# Antibody mutations at a helix-and-loop site on a DUF1871 protein

The site posed a mixed chemical problem: charged and nonpolar side chains lay close together on helices, beside loops with exposed backbone. A binder had to cover the nonpolar surface while providing partners for the polar groups it buried. The target was a DUF1871 domain-containing protein from Enterobacterales, and the binder was an antibody Fv. All structures and outcomes here came from a structural model and remain plausible but untested predictions.

Target sequence: MNDAIMREKVRYILLHEWDPIGVSELTEAQDEYDSYVQPMCEIINQGKDATEIYSYLCWIVNDYMCLDIDEETNRIVASKLSMLH

Starting Fv: VH: EVQLVQSGGGLVKPGGSLRLSCAASGITLSDNYMSWVRQAPGKGLEWVSVINTGGNTAYADSVKGRFTISRDNSKNTLYLQMNSLRAEDTAVYYCARIDNESDTSDYFDYWGQGTLVTVSS VL: DIQMTQSPSSLSASVGDRVTITCRASQSILNFLNWYQQKPGKAPKLLIYAASNLQSGVPSRFSGSGSETEFTLTISSLHPDDFATYYCQQSLDLASLTFGQGTKVEIK

Structure prediction before any mutation:
Amino acid sequence: MNDAIMREKVRYILLHEWDPIGVSELTEAQDEYDSYVQPMCEIINQGKDATEIYSYLCWIVNDYMCLDIDEETNRIVASKLSMLH
Amino acid sequence: EVQLVQSGGGLVKPGGSLRLSCAASGITLSDNYMSWVRQAPGKGLEWVSVINTGGNTAYADSVKGRFTISRDNSKNTLYLQMNSLRAEDTAVYYCARIDNESDTSDYFDYWGQGTLVTVSS
Amino acid sequence: DIQMTQSPSSLSASVGDRVTITCRASQSILNFLNWYQQKPGKAPKLLIYAASNLQSGVPSRFSGSGSETEFTLTISSLHPDDFATYYCQQSLDLASLTFGQGTKVEIK
Repeated sequence: MNDAIMREKVRYILLHEWDPIGVSELTEAQDEYDSYVQPMCEIINQGKDATEIYSYLCWIVNDYMCLDIDEETNRIVASKLSMLH
Repeated sequence: EVQLVQSGGGLVKPGGSLRLSCAASGITLSDNYMSWVRQAPGKGLEWVSVINTGGNTAYADSVKGRFTISRDNSKNTLYLQMNSLRAEDTAVYYCARIDNESDTSDYFDYWGQGTLVTVSS
Repeated sequence: DIQMTQSPSSLSASVGDRVTITCRASQSILNFLNWYQQKPGKAPKLLIYAASNLQSGVPSRFSGSGSETEFTLTISSLHPDDFATYYCQQSLDLASLTFGQGTKVEIK
């Protein structure tokens, strides 16, 4: 997949489908998850599966953001991201 | 020149099994996204399954748990194992490549000739 | 899953008519929308990718527009070769590659 296309899809998915903070509709917060885009693209390019990406999303939400995990959302998002490789 | 040559279709009773094959030339299957798409007689296209370059798979809800997509890299051949077949699985099955190196989009660019599967009591 | 809804399901038209087919996505798919043409007994053929890009070898009477949730395929002046079934397909979610139901274009 073209790197720019992957980044665009990842950025969209993280903001509008993952969105653990709940800021996707706030005009001033559209860049909230941009720091995760490149690390996620690197994980996808390594060929990580949905289970591995799910674990990474859960680590970000729980350990880094200190929020409760929405497991169903993280599984769906991980499945979508894993197919971008 | 890319070619996808399909085989393995036919008539099967409900509850039966069938394996479809798609032999590729001009591409290496493990370097490509490969998919199965089906079309019931007189109906529209229905995506069935995909396998990506990393071996990750996805399935339509209507076939999940019954169908398995796989590939044999040594034979450069894609498979669809279909178990617990139902009358509603009757369709022409296409294997297809998804172009994943486009600078603008992913799309189905090469298709097999189609294989008819008939599930009849 | 992203549902793709085409309208109309079928239409009758004459050679030379302008034909417009609409595709609606159940959520935003940005511009990740493809259009295919299919004739009886044959595999589908790509016409338009990324909402508006004409595939090489496709006549310029075909065009695509739209973004987010609403997309159109337009045939500016229908030719006899254009009587076929047309499908939209989203490529945002590669874990569930969904097609529209199809639009059959028939001779009037």

Numbering runs sequentially along each chain, not by an antibody convention. Each candidate was built from and compared with the parent, the best design up to that point.

## Heavy-chain D106→E

Heavy-chain D106, in CDR-H3, lay against target M1 and formed a salt bridge with target K9. Lengthening it to glutamate gave a predicted gain, and this candidate became the parent. Both contacts persisted and no new one explained the gain, although the extra methylene may have let the carboxylate reach the lysine more comfortably.

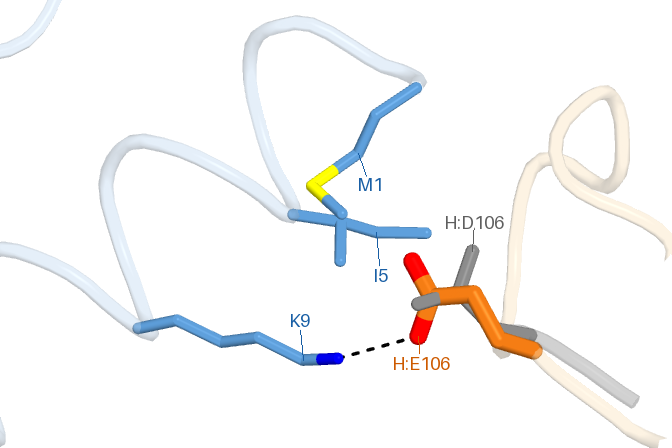
Heavy-chain D106→E beside target M1, I5 and K9, with the old side chain gray, the new one orange and the target's residues blue. Here and below, any dashes link polar atoms that lie close in one sampled model; the discussion ignores those that don't recur across predictions.

## Heavy-chain E106→Y / light-chain F32→L

Heavy-chain E106 contacted target M1 and K9, while light-chain F32, in CDR-L1, covered target I5, E8 and K9. Substituting tyrosine and leucine, respectively, was predicted to be severely damaging. The model could not place the antibody reliably. Removing both a counter-charge and an aromatic face from around K9 was a plausible cause, but their effects could not be separated.

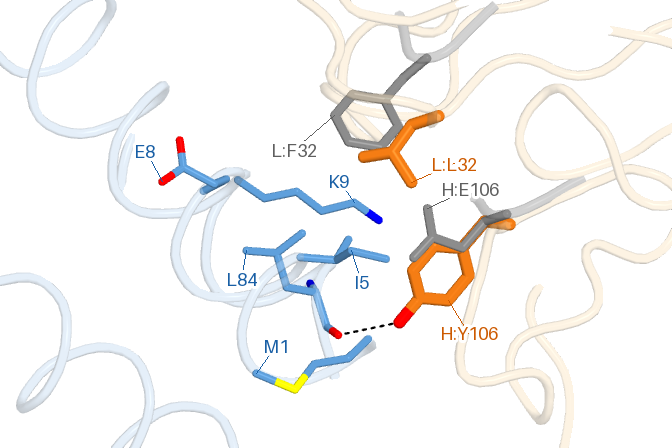
Light-chain F32→L / heavy-chain E106→Y with target M1, I5, E8, K9 and L84.

## Light-chain L92→E

Light-chain L92, in CDR-L3, rested on target Y12. Glutamate here was predicted to be harmless but offered no advantage, so the parent was retained. It formed a salt bridge with target K80 while approaching the like-charged target E17, and light-chain Q27 lost its hydrogen bond to E17. Attraction and repulsion may have roughly cancelled.

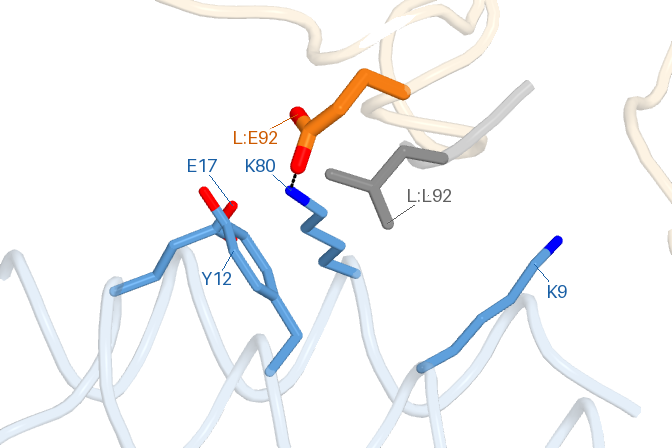
Light-chain L92→E among target K9, Y12, E17 and K80.

## Heavy-chain N56→S / light-chain A95→W

Heavy-chain N56, in CDR-H2, contacted target D49 and hydrogen-bonded to the backbone of target S82. Light-chain A95, in CDR-L3, only grazed target S79, K80 and M83. Changing the first to serine and the second to tryptophan produced a large predicted loss. Serine kept neither asparagine contact, and tryptophan settled against M83, which heavy-chain Y33 no longer packed against. Lost polar reach, crowding around the methionine, or both could have been responsible.

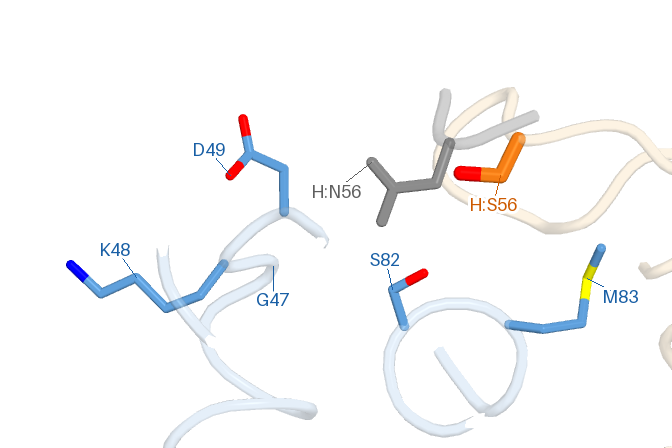
Heavy-chain N56→S near target G47, K48, D49, S82 and M83.

## Heavy-chain N52→M

Heavy-chain N52, in CDR-H2, hydrogen-bonded to the backbone of target S82 and sat against target M83. Methionine in its place was predicted to be very harmful, and no dependable binding arrangement emerged. The longer, nonpolar side chain probably could neither fit the same space nor replace the amide's hydrogen bond.

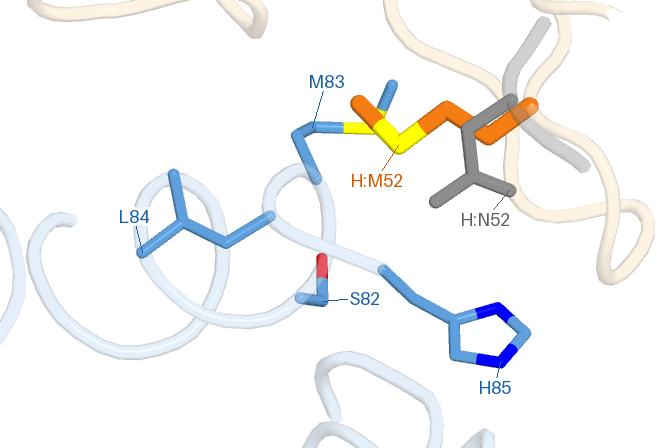
Heavy-chain N52→M, overlaid on the parent's pose, with target S82, M83, L84 and H85.

## Heavy-chain S102→V / light-chain F32→D

Heavy-chain S102, in CDR-H3, brushed target N2 and I5, and light-chain F32 covered target I5, E8 and K9. With valine at the first position and aspartate at the second, the predicted loss was large and the complex could not be modelled with confidence. Aspartate would have removed the ring and brought negative charge near E8, though valine may also have contributed.

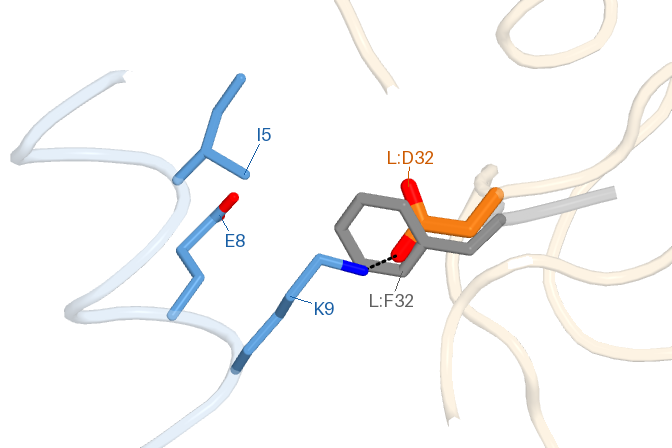
Light-chain F32→D beside target I5, E8 and K9.

## Light-chain L94→V / A95→H

In CDR-L3, light-chain L94 lay across target M83 and L84, next to the lightly engaged A95. The valine and histidine pair was predicted to be strongly damaging. Valine kept M83 but lost L84, while histidine hydrogen-bonded to target S79 and pressed against S79, K80 and M83. Contacts with target Y12, E17 and D49 were lost elsewhere, suggesting that the reshaped loop disturbed the wider fit.

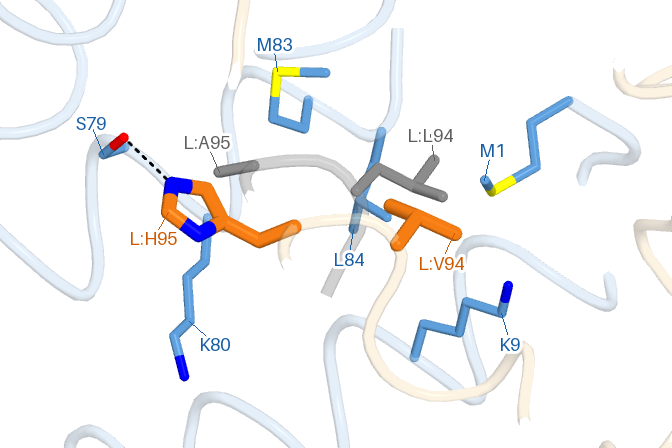
Light-chain L94→V / A95→H with target S79, K80, M83 and L84.

## Heavy-chain E106→M / light-chain F32→E

This candidate replaced heavy-chain E106, the salt-bridge partner of target K9, with methionine, and light-chain F32, which covered target I5, E8 and K9, with glutamate. The result was a predicted loss. Methionine retained the contact with target M1, and the new glutamate took over the bridge to K9. The ring's packing was gone, however, as were neighboring light-chain contacts with E8 and target Y12. Relocating the charge apparently did not compensate.

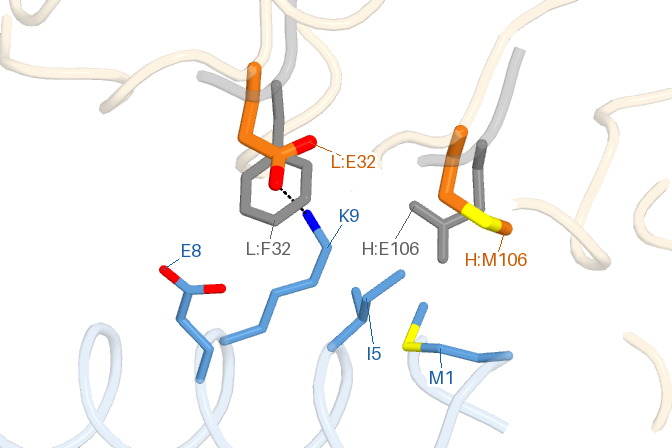
Light-chain F32→E / heavy-chain E106→M beside target M1, I5, E8 and K9.

## Heavy-chain G54→H / light-chain S28→V

Heavy-chain G54, in CDR-H2, scarcely reached target H85. Light-chain S28, in CDR-L1, contacted target Y12 and hydrogen-bonded to it through its own backbone. Histidine and valine at these respective positions were predicted to be advantageous, and both entered the parent. Histidine packed against target G47 and H85, while valine preserved both interactions with Y12. Elsewhere, heavy-chain A58 met target M83 and light-chain L92 met target K9. Filling the space beside glycine was a plausible benefit, but neither mutation was tested alone.

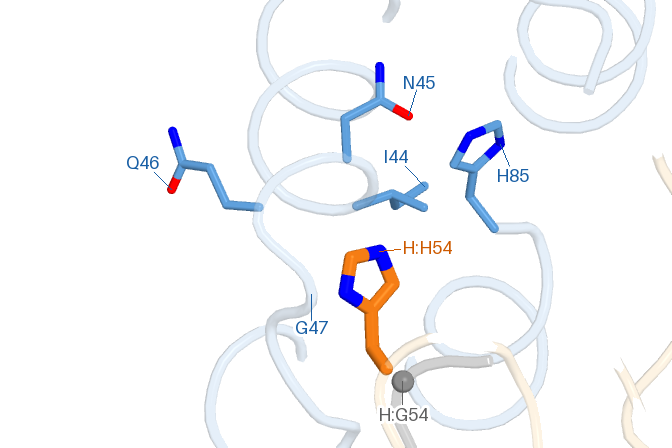
Heavy-chain G54→H near target I44, N45, Q46, G47 and H85.

## Light-chain L92→I

Light-chain L92 now touched both target K9 and Y12. Its isomer isoleucine was predicted to be harmful. It kept Y12 but lost K9, and new hydrogen bonds elsewhere did not make up the difference. Branching nearer the backbone probably suited the space less well, and unlike the earlier glutamate, isoleucine offered no salt bridge in exchange.

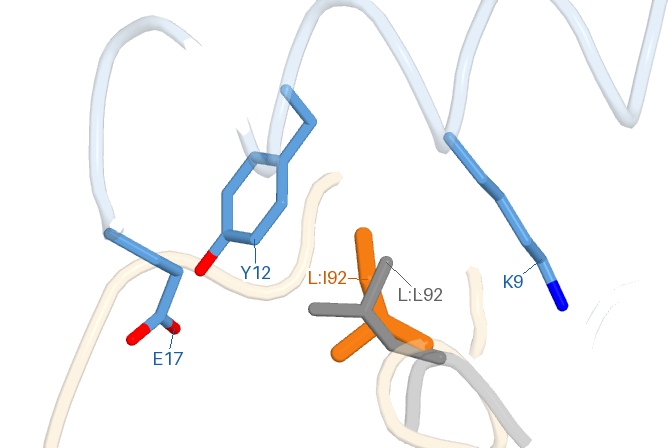
Light-chain L92→I with target K9, Y12 and E17.

## Heavy-chain H54→R / N56→R

Heavy-chain H54 rested on target G47 and H85, and heavy-chain N56 contacted target D49 and bonded to the backbone of target K48 and S82. Arginine at both positions led to a predicted loss. R54 added a hydrogen bond to H85, and R56 bonded to the backbone of G47, K48, S82 and H85. However, heavy-chain Y33 and V50 stopped packing against target M83, and Y33 also lost its packing with H85. The added polar contacts seemed to cost more valuable nonpolar ones.

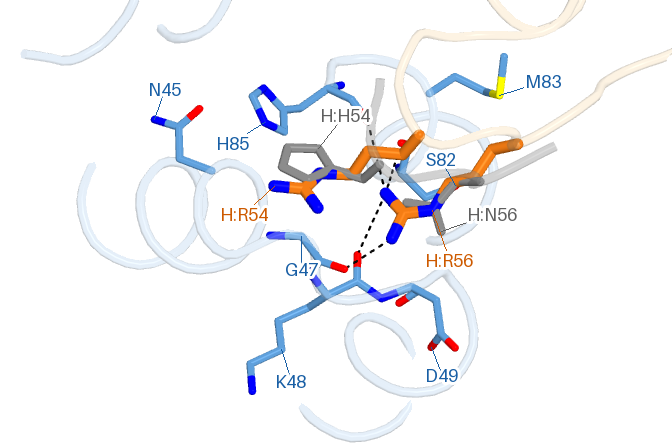
Heavy-chain H54→R / N56→R with target G47, K48, D49, S82, M83 and H85.

## Heavy-chain Y33→L / light-chain L92→V

Heavy-chain Y33, in CDR-H1, lay against target M83 and H85 and hydrogen-bonded to the backbone from M83 to H85. Light-chain L92 contacted target K9 and Y12. Shrinking them to leucine and valine, respectively, was predicted to be highly damaging. Leucine made only glancing contact with M83 and H85, and valine lost K9. Reduced packing at both patches probably contributed.

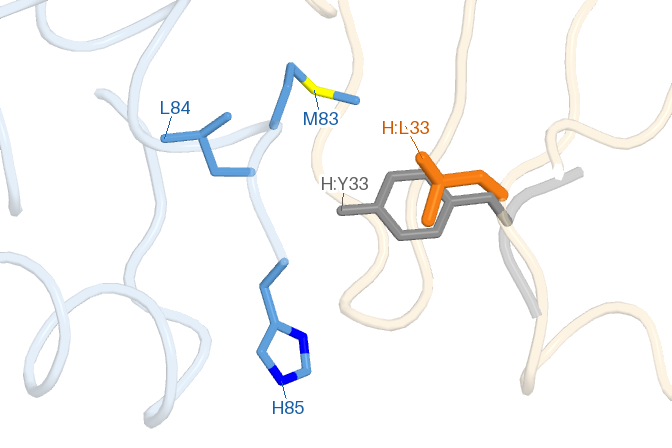
Heavy-chain Y33→L beside target M83, L84 and H85.

## Heavy-chain Y33→F / S105→A

Here heavy-chain Y33, which engaged target M83, L84 and H85, became phenylalanine, and heavy-chain S105, a CDR-H3 residue skimming target I5, became alanine. The pair was predicted to be tolerated, without benefit, and was not carried forward. Phenylalanine lost the hydrogen bonds but still packed against M83 and H85, while alanine remained peripheral. The ring therefore appeared to matter more than its hydroxyl.

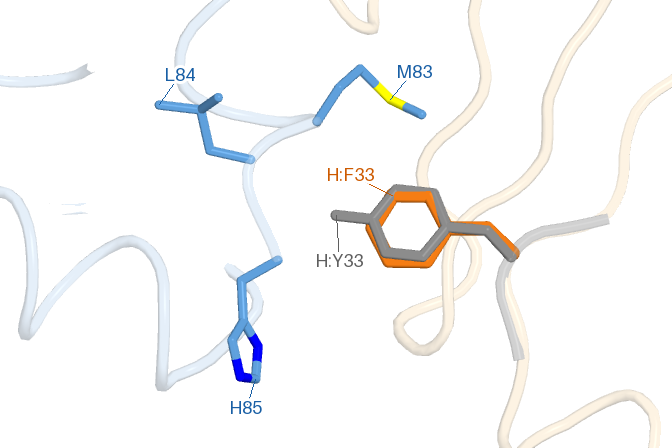
Heavy-chain Y33→F beside target M83, L84 and H85.

## Heavy-chain N52→T / S105→A

In this parent, heavy-chain N52 touched target M83 and bonded to the backbone of target S82 and H85, while S105 had little contact beyond grazing target I5. Threonine and alanine at these positions yielded a predicted loss. Threonine kept M83 but neither hydrogen bond, and contacts with target L84 and K9 were lost elsewhere. Because S105→A had been tolerated in the preceding pair, the missing amide was the likelier cause.

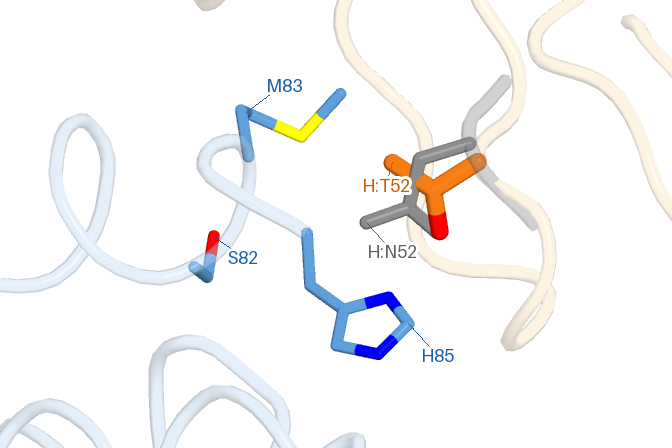
Heavy-chain N52→T with target S82, M83 and H85.

## Heavy-chain N52→F

Phenylalanine was next substituted for heavy-chain N52, the residue set against target M83 and the backbone of S82 and H85. A large predicted loss followed. The ring hardly met H85, and heavy-chain Y33 shifted from M83 toward target M1. Together with the methionine and threonine results, this suggested that the position needed a compact amide able to reach the target backbone.

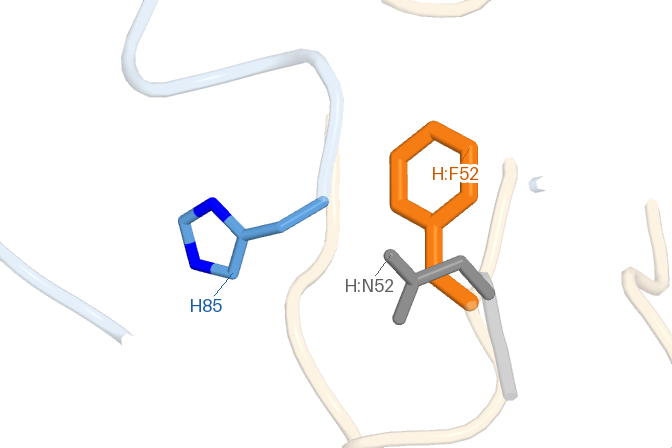
Heavy-chain N52→F near target H85, with the parent overlaid on the candidate's pose.

## Heavy-chain S102→A / light-chain A95→P

Heavy-chain S102 lightly touched target N2 and I5, and light-chain A95 now packed against target M83. Mutating the serine to alanine and the alanine to proline was predicted to be extremely harmful, leaving no trustworthy model of the complex. Proline may have distorted CDR-L3, or the serine may have supported CDR-H3. The parent's contacts did not settle which.

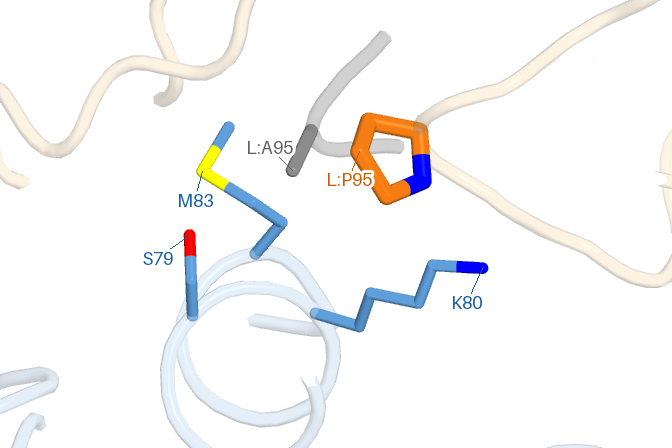
Light-chain A95→P near target S79, K80 and M83.

## Heavy-chain N100→I / light-chain L92→E

Heavy-chain N100, in CDR-H3, shared a backbone-to-backbone hydrogen bond with target M1, and light-chain L92 contacted target K9 and Y12. Isoleucine and glutamate, respectively, were predicted to be helpful, and both were kept. Isoleucine packed against target H85, and glutamate again bridged to target K80 while lying near target E17. Heavy-chain E106 gained a hydrogen bond to H85, and heavy-chain D103 met target M1 and I5, although a few other contacts lapsed. L92→E alone had been neutral in an earlier parent, which pointed to isoleucine or the combination, but N100→I was never isolated.

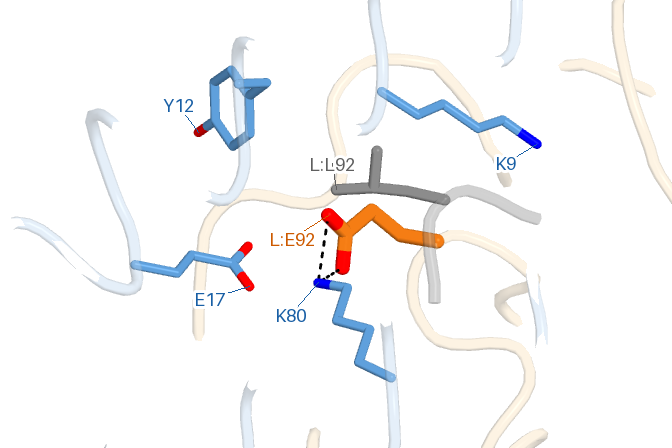
Light-chain L92→E among target K9, Y12, E17 and K80.

## Final design and preferences of the site

The best design carried heavy-chain G54→H / N100→I / D106→E and light-chain S28→V / L92→E. It represented a large predicted gain over the start, with a confidently modelled interface.

Final Fv: VH: EVQLVQSGGGLVKPGGSLRLSCAASGITLSDNYMSWVRQAPGKGLEWVSVINTHGNTAYADSVKGRFTISRDNSKNTLYLQMNSLRAEDTAVYYCARIDIESDTSEYFDYWGQGTLVTVSS VL: DIQMTQSPSSLSASVGDRVTITCRASQVILNFLNWYQQKPGKAPKLLIYAASNLQSGVPSRFSGSGSETEFTLTISSLHPDDFATYYCQQSEDLASLTFGQGTKVEIK

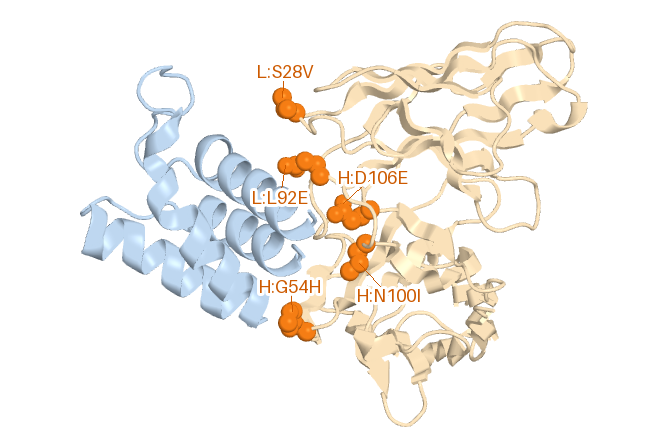
The final complex, with the target pale blue, the binder pale orange and side chains that differ from the start as orange spheres.

The predictions favored close packing around target M83 and H85, with polar partners for the adjoining backbone. This called for an aromatic ring at heavy-chain 33 and asparagine at heavy-chain 52, supported by heavy-chain V50 and N56 and light-chain L94. Heavy-chain H54 and I100 extended the coverage to target G47 and H85, though each was favored only as part of a pair.

Around target K9, the preferred arrangement was glutamate at heavy-chain 106 with phenylalanine at light-chain 32, while light-chain L30 covered target Y12. Light-chain 92 accepted leucine for packing or glutamate for pairing with target K80, but isoleucine was disfavored.

The predictions argued against replacing heavy-chain N52 and, on evidence from paired mutations, against removing either aromatic ring, putting bulk or proline at light-chain 95, or placing arginines at both heavy-chain 54 and 56. Extra hydrogen bonds brought no predicted gain when existing packing was given up for them.